# Side chain changes in a nanobody against 14 kDa phosphohistidine phosphatase

The target is 14 kDa phosphohistidine phosphatase: MAGAALSRVPVVQIDGDGVFKYVLLRVRGAGAPHKDVVRGHGWAEYHADLFERTAEELARHGLNCECLGGGRLAHRPEERKIHVYGYSVGFGRADHAVTTEKLKAEYPDYEITWADEGY

The starting nanobody, numbered sequentially along its chain: QLQLVESGGGLVQPGGSLRLSCAASGFTFSDYSMAWVRQPHGKGLEYIATIFKYLDTTWYSDSVKGRFTISRDNAKNTLYLQMNSLKPEDTAMYYCARLRFIRYGIVLGYKGQGTQVTVSS

Predicted complex (target, then binder):
Amino acid sequence: MAGAALSRVPVVQIDGDGVFKYVLLRVRGAGAPHKDVVRGHGWAEYHADLFERTAEELARHGLNCECLGGGRLAHRPEERKIHVYGYSVGFGRADHAVTTEKLKAEYPDYEITWADEGY
Amino acid sequence: QLQLVESGGGLVQPGGSLRLSCAASGFTFSDYSMAWVRQPHGKGLEYIATIFKYLDTTWYSDSVKGRFTISRDNAKNTLYLQMNSLKPEDTAMYYCARLRFIRYGIVLGYKGQGTQVTVSS
């Protein structure tokens, strides 16, 4: 049950264009291995907005999550580029290398780079 | 100053109903997910119902699912718990709580003073 719900959680959900906040979240169900996911959207004023909205969506399916940190994404689809950088004041810096690997799987023809500095 | 003030508790027979209210002040109520937690005498706290801030998504513990309904009125800064089909096992102090999201999950940020619910014949 929880494994089926967990398998349907997308690994990456980000806006298709722009510069916006992102969080790396670890999603869990009962007894199943976890899944780490990327969430990034321009509507979020704070990293907590992404975390809390995702937590609410997951709760509908009996799943919970924890925040592994955040940052920003600069998504430039015209150039097929994403840059991952920055940190969350409240939740700390996500492991941008992990985020980058997940983004490369979703956007295999993109140039994806990361840096720890920035906000 | 931040306050959460619970009311509506009392003595009720098994099978009866109560409606709890929680008046919130000192913060922007609509910005927070909220919960009811309870503490039976001599036992630990139990999360029983949560209402999230974005879509009013609700969660219930198995012990109350189907019997209790959490709701909120953001215009009145008030959280509610409708409790139906009450059982002696529901006897506890009931607390309104403001949730806080920390990196490892959800915790109580603030908890009110509570209102007693006693279910007995």
């Amino acid at each position: 049950m929880a494994g089926a719900a967990l398998s349907r959680v997308p690994v990456v959900q980000i806006d298709g264009d722009g510069v916006f906040k992102y969080v790396l979240l670890r999603v869990r169900g009962a007894g199943a291995p976890h899944k780490d996911v990327v969430r990034g959207h321009g509507w979020a004023e704070y990293h907590a907005d992404l975390f809390e909205r995702t937590a609410e969506e997951l709760a509908r399916h009996g799943l919970n999550c924890e925040c592994l940190g955040g940052g920003r994404l600069a998504h430039r689809p015209e150039e097929r580029k994403i840059h991952v950088y920055g940190y969350s004041v409240g939740f700390g810096r996500a492991d941008h290398a992990v985020t980058t690997e997940k983004l490369k799987a979703e956007y295999p023809d993109y140039e994806i780079t990361w840096a720890d500095e920035g906000y | 100053q931040l306050q959460l003030v619970e009311s509506g508790g009392g003595l009720v027979q098994p099978g009866g109903s109560l409606r709890l209210s929680c008046a919130a002040s000192g913060f922007t109520f609509s910005d927070y997910s909220m919960a009811w937690v309870r503490q039976p005498h001599g036992k630990g706290l139990e999360y029983i119902a949560t209402i999230f801030k974005y879509l009013d998504t609700t969660w219930y513990s198995d012990s109350v699912k189907g019997r209790f309904t959490i709701s909120r009125d953001n215009a009145k800064n008030t959280l509610y718990l409708q409790m139906n089909s009450l059982k002696p096992e529901d006897t506890a102090m009931y607390y309104c709580a403001r949730l806080r999201f920390i990196r490892y999950g959800i915790v109580l940020g603030y908890k009110g003073q509570g209102t007693q619910v006693t279910v007995s014949s």

All effects on binding described here, like the structures behind them, are computed predictions rather than laboratory measurements.

## 1. What happens when Lys53 becomes Gly?

Changing the binder's Lys53 to Gly makes predicted affinity fall relative to the starting design, our first baseline. The lysine forms a salt bridge with Glu52 on a target helix. Glycine has no side chain to pair with that negative charge, which may be why the model cannot place this variant reliably.

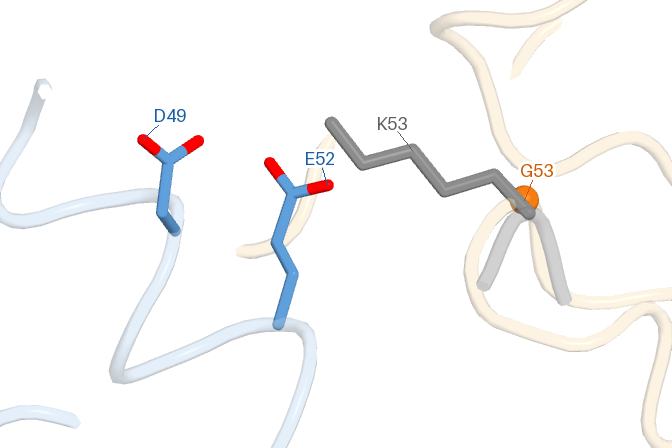
Lys53 to Gly, overlaid on the baseline pose near target Asp49 and Glu52, with the old side chain gray, the new orange and target residues blue. In every panel, a dashed line is a polar contact in that particular model; some don't hold up in repeat predictions, and the text doesn't count them.

## 2. How does Arg compare with Phe52?

Predicted affinity falls with Phe52 to Arg. The binder's ring rests against Glu56 and Ala59 of the target helix, while the variant's binding position is uncertain. Arginine could in principle pair with a glutamate, but this spot seems to prefer a flat, nonpolar surface.

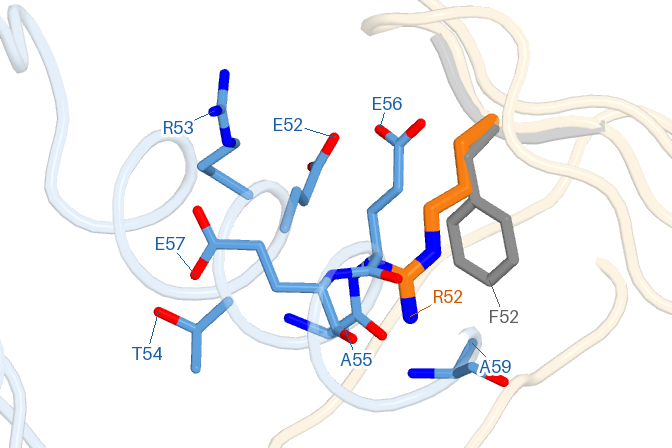
Phe52 to Arg, overlaid on the baseline pose beside target Ala55, Glu56 and Ala59.

## 3. What does Leu do in place of Arg103?

With Arg103 to Leu, predicted affinity falls. The binder's arginine makes a backbone-to-backbone hydrogen bond with Cys67 on a target strand. It also lies against Phe91 in a target loop and hydrogen bonds to that residue's backbone. The variant has no dependable placement, perhaps because leucine lacks arginine's reach and polar tip.

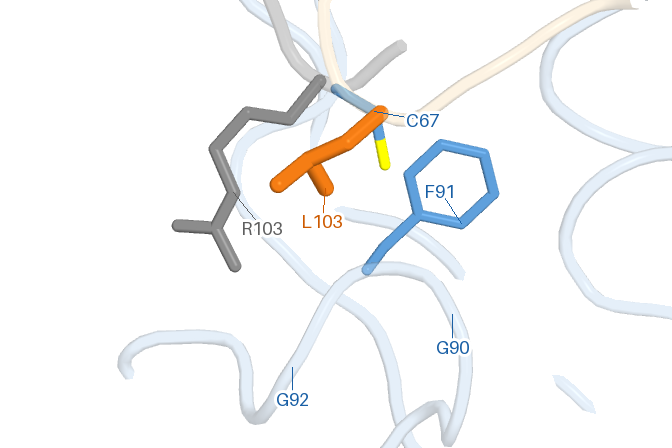
Arg103 to Leu near target Cys67, Phe91 and Gly92.

## 4. What comes of changing Leu55 to Ile?

Predicted affinity falls when the binder's Leu55 changes to Ile. Leucine contacts target Arg53 and Glu56, and its backbone hydrogen bonds to Glu56. Isoleucine has the same atoms but branches closer to the backbone, which could disturb that arrangement. The model is too unsure of the new complex to confirm this.

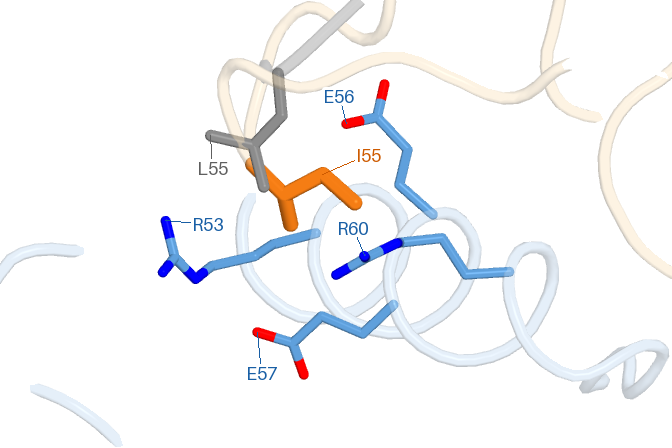
Leu55 to Ile beside target Arg53, Glu56 and Arg60.

## 5. What if Phe101 becomes Glu and Arg103 becomes Phe?

Together, Phe101 to Glu and Arg103 to Phe make predicted affinity fall. In the baseline, the binder's Phe101 sits against target Phe51, Glu52 and Ala55; the variant finds no clear position. Glutamate may be repelled by target Glu52, and phenylalanine lacks arginine's hydrogen-bonding groups, but the two effects cannot be separated here.

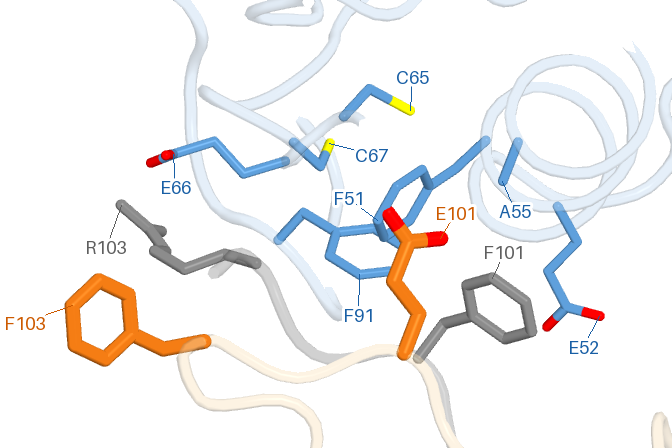
Phe101 to Glu and Arg103 to Phe, overlaid on the baseline pose near target Phe51, Glu52, Cys67 and Phe91.

## 6. How do Gln at 57 and Met at 102 fare together?

Predicted affinity falls for Thr57 to Gln combined with Ile102 to Met. The binder's Thr57 nestles against target Glu56 and Arg60, hydrogen bonding to both, while its Ile102 only grazes target Phe51 and Phe91. The longer glutamine might misalign those bonds, though the variant's contacts are uncertain and either change could be responsible.

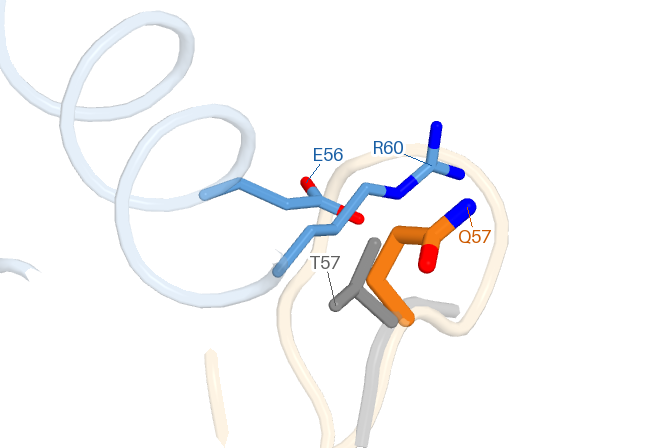
Thr57 to Gln, overlaid on the baseline pose beside target Glu56 and Arg60.

## 7. What follows when Tyr104 becomes Ser?

Tyr104 to Ser makes predicted affinity rise, and this variant becomes the baseline. Both residues only brush the target's Glu66, and elsewhere the binder's Thr57 loses its hydrogen bond to target Arg60. The contacts do not explain the gain, although they suggest that the large ring contributes little to the interface.

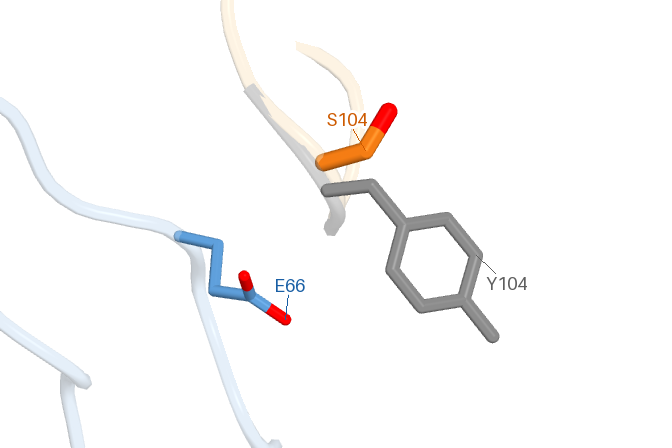
Tyr104 to Ser next to target Glu66.

## 8. How does Asn compare with Ser104?

Predicted affinity falls sharply with Ser104 to Asn. Asparagine presses more closely on target Glu66 than serine does, but the binder's Arg103 no longer lies against target Phe91. Closer contact at one position may therefore come at the expense of a more useful neighbor.

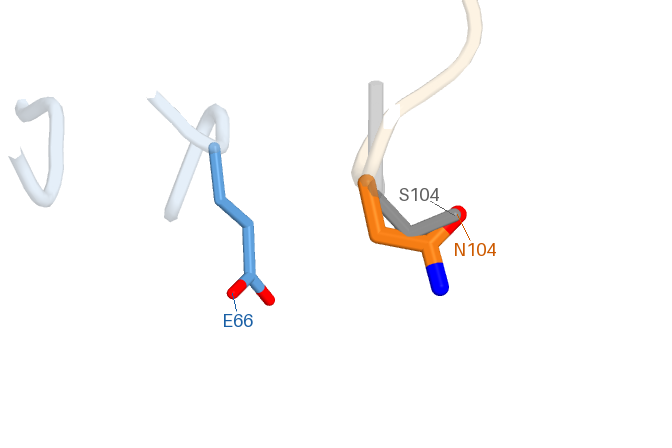
Ser104 to Asn next to target Glu66.

## 9. What does reversing the charge at 103 do?

Changing Arg103 to Glu brings a large fall in predicted affinity. The binder's arginine ties it to target Cys67 and Phe91, and with glutamate no reliable complex emerges. A plausible reason is that this shorter, negative side chain cannot donate a hydrogen bond to a backbone carbonyl.

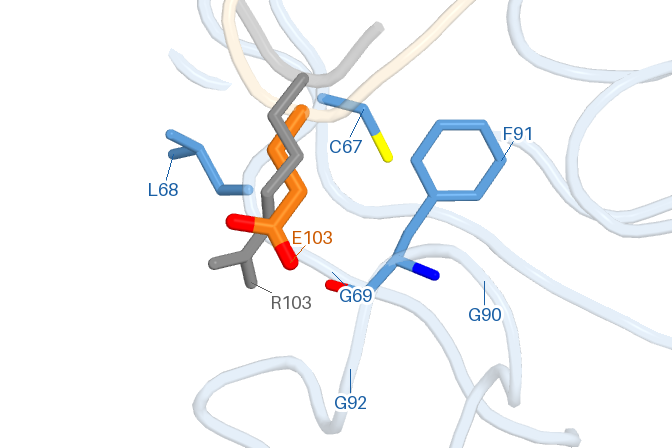
Arg103 to Glu among target Cys67, Leu68, Gly69 and Phe91.

## 10. What happens when Gly105 becomes Arg?

Predicted affinity falls steeply for Gly105 to Arg. The binder's glycine makes only glancing contact with target Cys65, and the variant's placement is unresolved. There may be little room for a long side chain, or the loop may need a backbone shape that glycine adopts more easily.

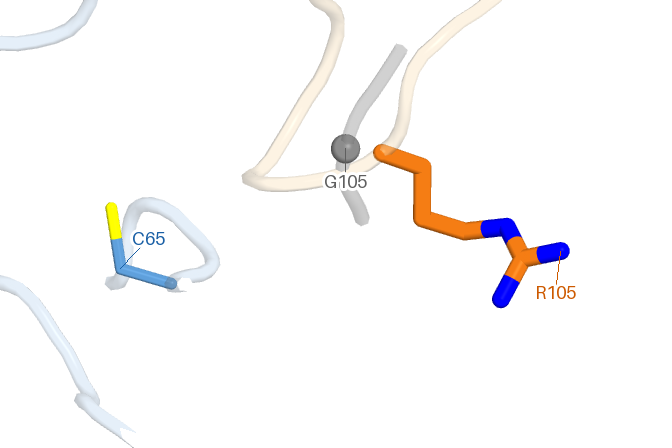
Gly105 to Arg, overlaid on the baseline pose near target Cys65.

## 11. What if Tyr54 becomes Phe and Leu108 becomes Val?

With Tyr54 to Phe and Leu108 to Val, predicted affinity rises, and both changes join the baseline. Phe54 keeps tyrosine's contacts with target Glu52 and Arg53 and its backbone hydrogen bond to Glu56, while also settling against target Trp43 and Asp49. The binder's Thr57 regains its bond to target Arg60.

Binder position 108 has no consistent target contact before or after. Removing the hydroxyl at 54 may let the ring fit more snugly, but neither change is tested alone.

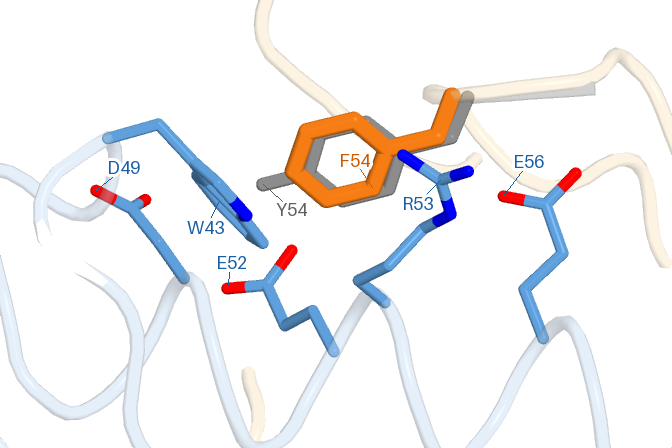
Tyr54 to Phe among target Trp43, Asp49, Glu52, Arg53 and Glu56.

## 12. How does His compare with Phe54?

Phe54 to His makes predicted affinity fall a long way. The binder's phenyl ring touches target Trp43, Asp49, Glu52 and Arg53, whereas the histidine variant cannot be positioned with confidence. Its smaller, more polar ring probably covers this patch less well than the six-membered ring of phenylalanine or tyrosine.

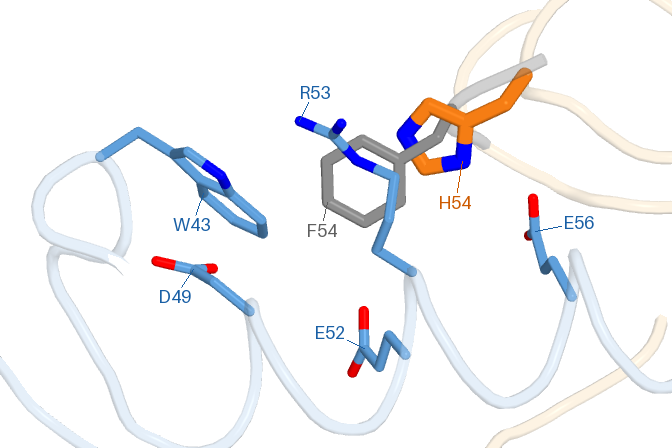
Phe54 to His beside target Trp43, Asp49, Glu52 and Arg53.

## 13. What does Leu do in place of Phe101?

Predicted affinity falls sharply when Phe101 changes to Leu. The binder's ring meets target Phe51, Glu52 and Ala55, and the model offers no trustworthy arrangement with leucine. Both side chains are hydrophobic, so shape appears to matter here as well as nonpolar character.

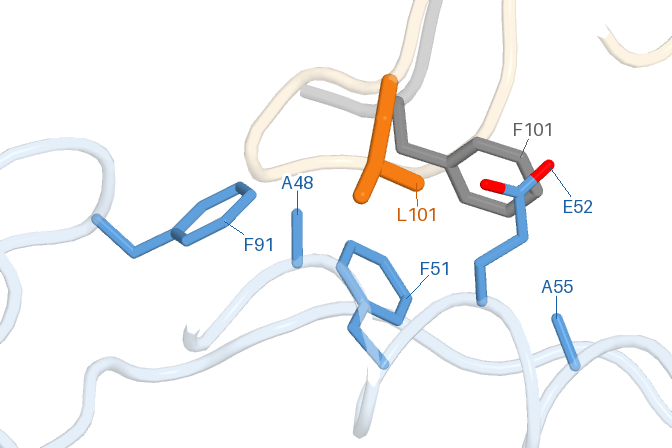
Phe101 to Leu near target Phe51, Glu52, Ala55 and Phe91.

## 14. What does Arg103 to Phe do by itself?

On its own, Arg103 to Phe causes a large fall in predicted affinity. In this baseline, the binder's arginine hydrogen bonds to the backbones of target Cys67, Leu68 and Phe91, and leans on Phe91. The variant's binding position is unclear. An aromatic partner for target Phe91 seems a poor trade for arginine's hydrogen bond donors.

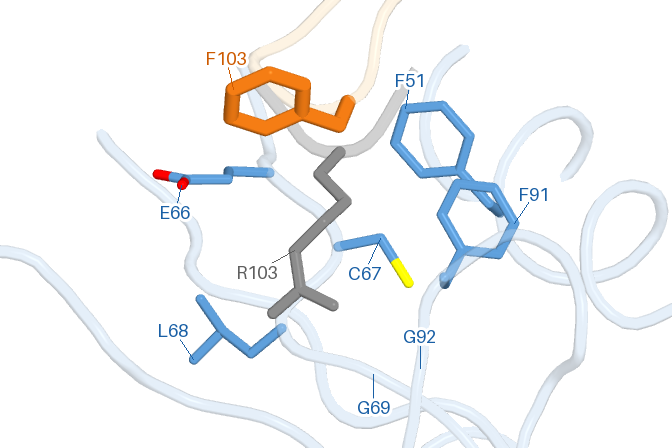
Arg103 to Phe beside target Cys67, Leu68 and Phe91.

## 15. What comes of changing Ile102 to Thr?

Predicted affinity falls with Ile102 to Thr. Either residue only skims target Phe51 and Phe91, but other contacts shift. Binder Ser33 gains a hydrogen bond to target Glu52, and binder Phe52 reaches target Ala55, while Arg103 loses its backbone bond to target Cys67. That loss may outweigh both gains.

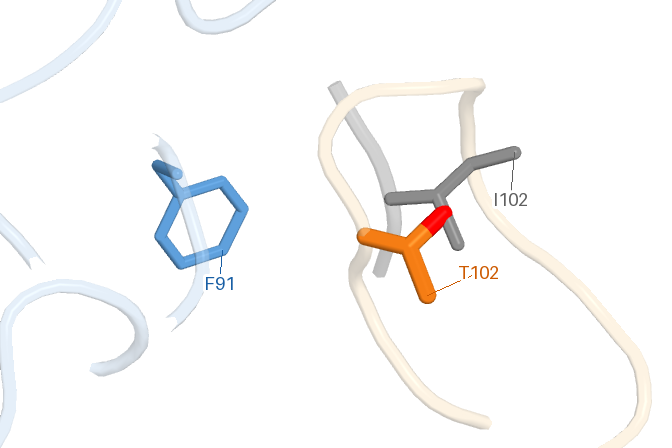
Ile102 to Thr near target Phe91.

## 16. What happens when Leu55 becomes Gly?

After Leu55 changes to Gly, predicted affinity falls steeply. The baseline's leucine lies against target Glu56 and Arg60, with a backbone hydrogen bond to Glu56. Glycine could still make that bond, yet the variant has no settled position, suggesting that side chain contact helps hold this loop in place.

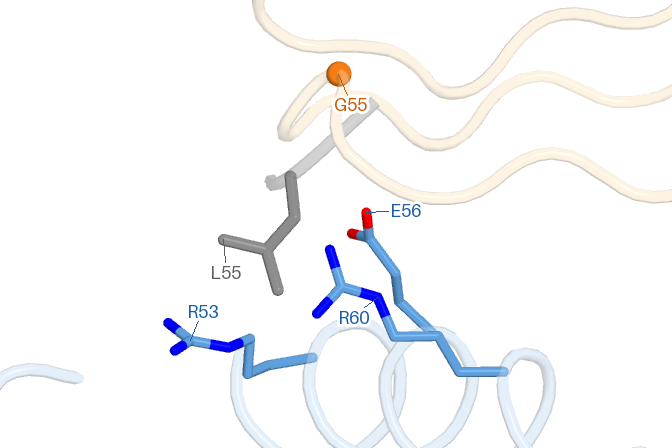
Leu55 to Gly, overlaid on the baseline pose near target Arg53, Glu56 and Arg60.

## 17. How does Trp compare with Leu55?

Leu55 to Trp leaves predicted affinity about level, so the baseline keeps leucine. Tryptophan preserves the backbone bond to target Glu56 and spreads across Arg53, Glu56, Glu57 and Arg60 on the helix. Meanwhile, the binder's Phe54 loses contact with target Trp43 and Asp49, so gains and losses may cancel.

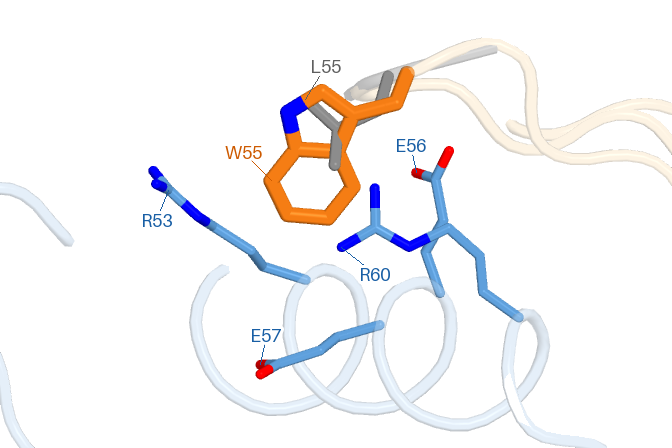
Leu55 to Trp beside target Arg53, Glu56, Glu57 and Arg60.

## 18. What does Pro do in place of Phe101?

Predicted affinity rises with Phe101 to Pro, and the change is kept. Proline retains the contacts with target Phe51 and Glu52 and exchanges Ala55 for Phe91, while the binder's Ile106 now reaches target Glu52. Proline's compact ring restricts the backbone and may set the loop in a favorable shape, something leucine would not enforce.

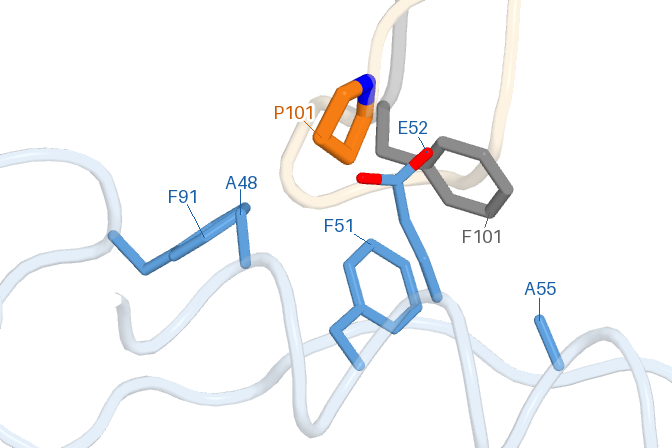
Phe101 to Pro among target Phe51, Glu52, Ala55 and Phe91.

## What does this target want from a binder?

The best design overall is: QLQLVESGGGLVQPGGSLRLSCAASGFTFSDYSMAWVRQPHGKGLEYIATIFKFLDTTWYSDSVKGRFTISRDNAKNTLYLQMNSLKPEDTAMYYCARLRPIRSGIVVGYKGQGTQVTVSS

It carries Tyr54 to Phe, Phe101 to Pro, Tyr104 to Ser and Leu108 to Val. Its predicted affinity is far above that of the start, with moderate confidence in the modelled interface.

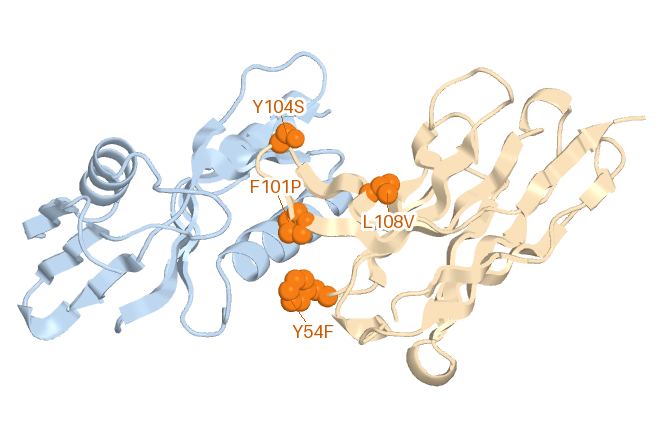
The final complex, with the target pale blue, the binder pale orange and side chains that differ from the start as orange spheres.

The predictions favor a binder that holds the target with two loops. Binder residues 52 to 57 follow the target helix around Glu56, which hydrogen bonds to the backbones of binder residues 54 to 57. Although this helix is rich in charges, the favored side chains are often nonpolar: phenylalanine at 52 and 54, and leucine or tryptophan at 55. The binder's Lys53 supplies a positive charge for target Glu52, and its Thr57 bonds to target Glu56 and Arg60.

In the other loop, the predictions favor Pro101 against target Phe51, Glu52 and Phe91, with the binder's Ile106 against target Glu52 and Ala55. Arg103, long and able to donate hydrogen bonds, links to target Cys67 and Phe91 and outperforms every replacement tried. Its neighbors matter despite little direct contact, with isoleucine preferred at 102, serine at 104 and glycine at 105.

The predictions disfavor removing the charge at binder position 53 or 103, putting arginine at 52 or 105, and placing histidine at 54 or glycine at 55. Even mild-looking changes, such as Leu55 to Ile and Phe101 to Leu, lower predicted affinity, so side chain shape seems to count as much as chemical class.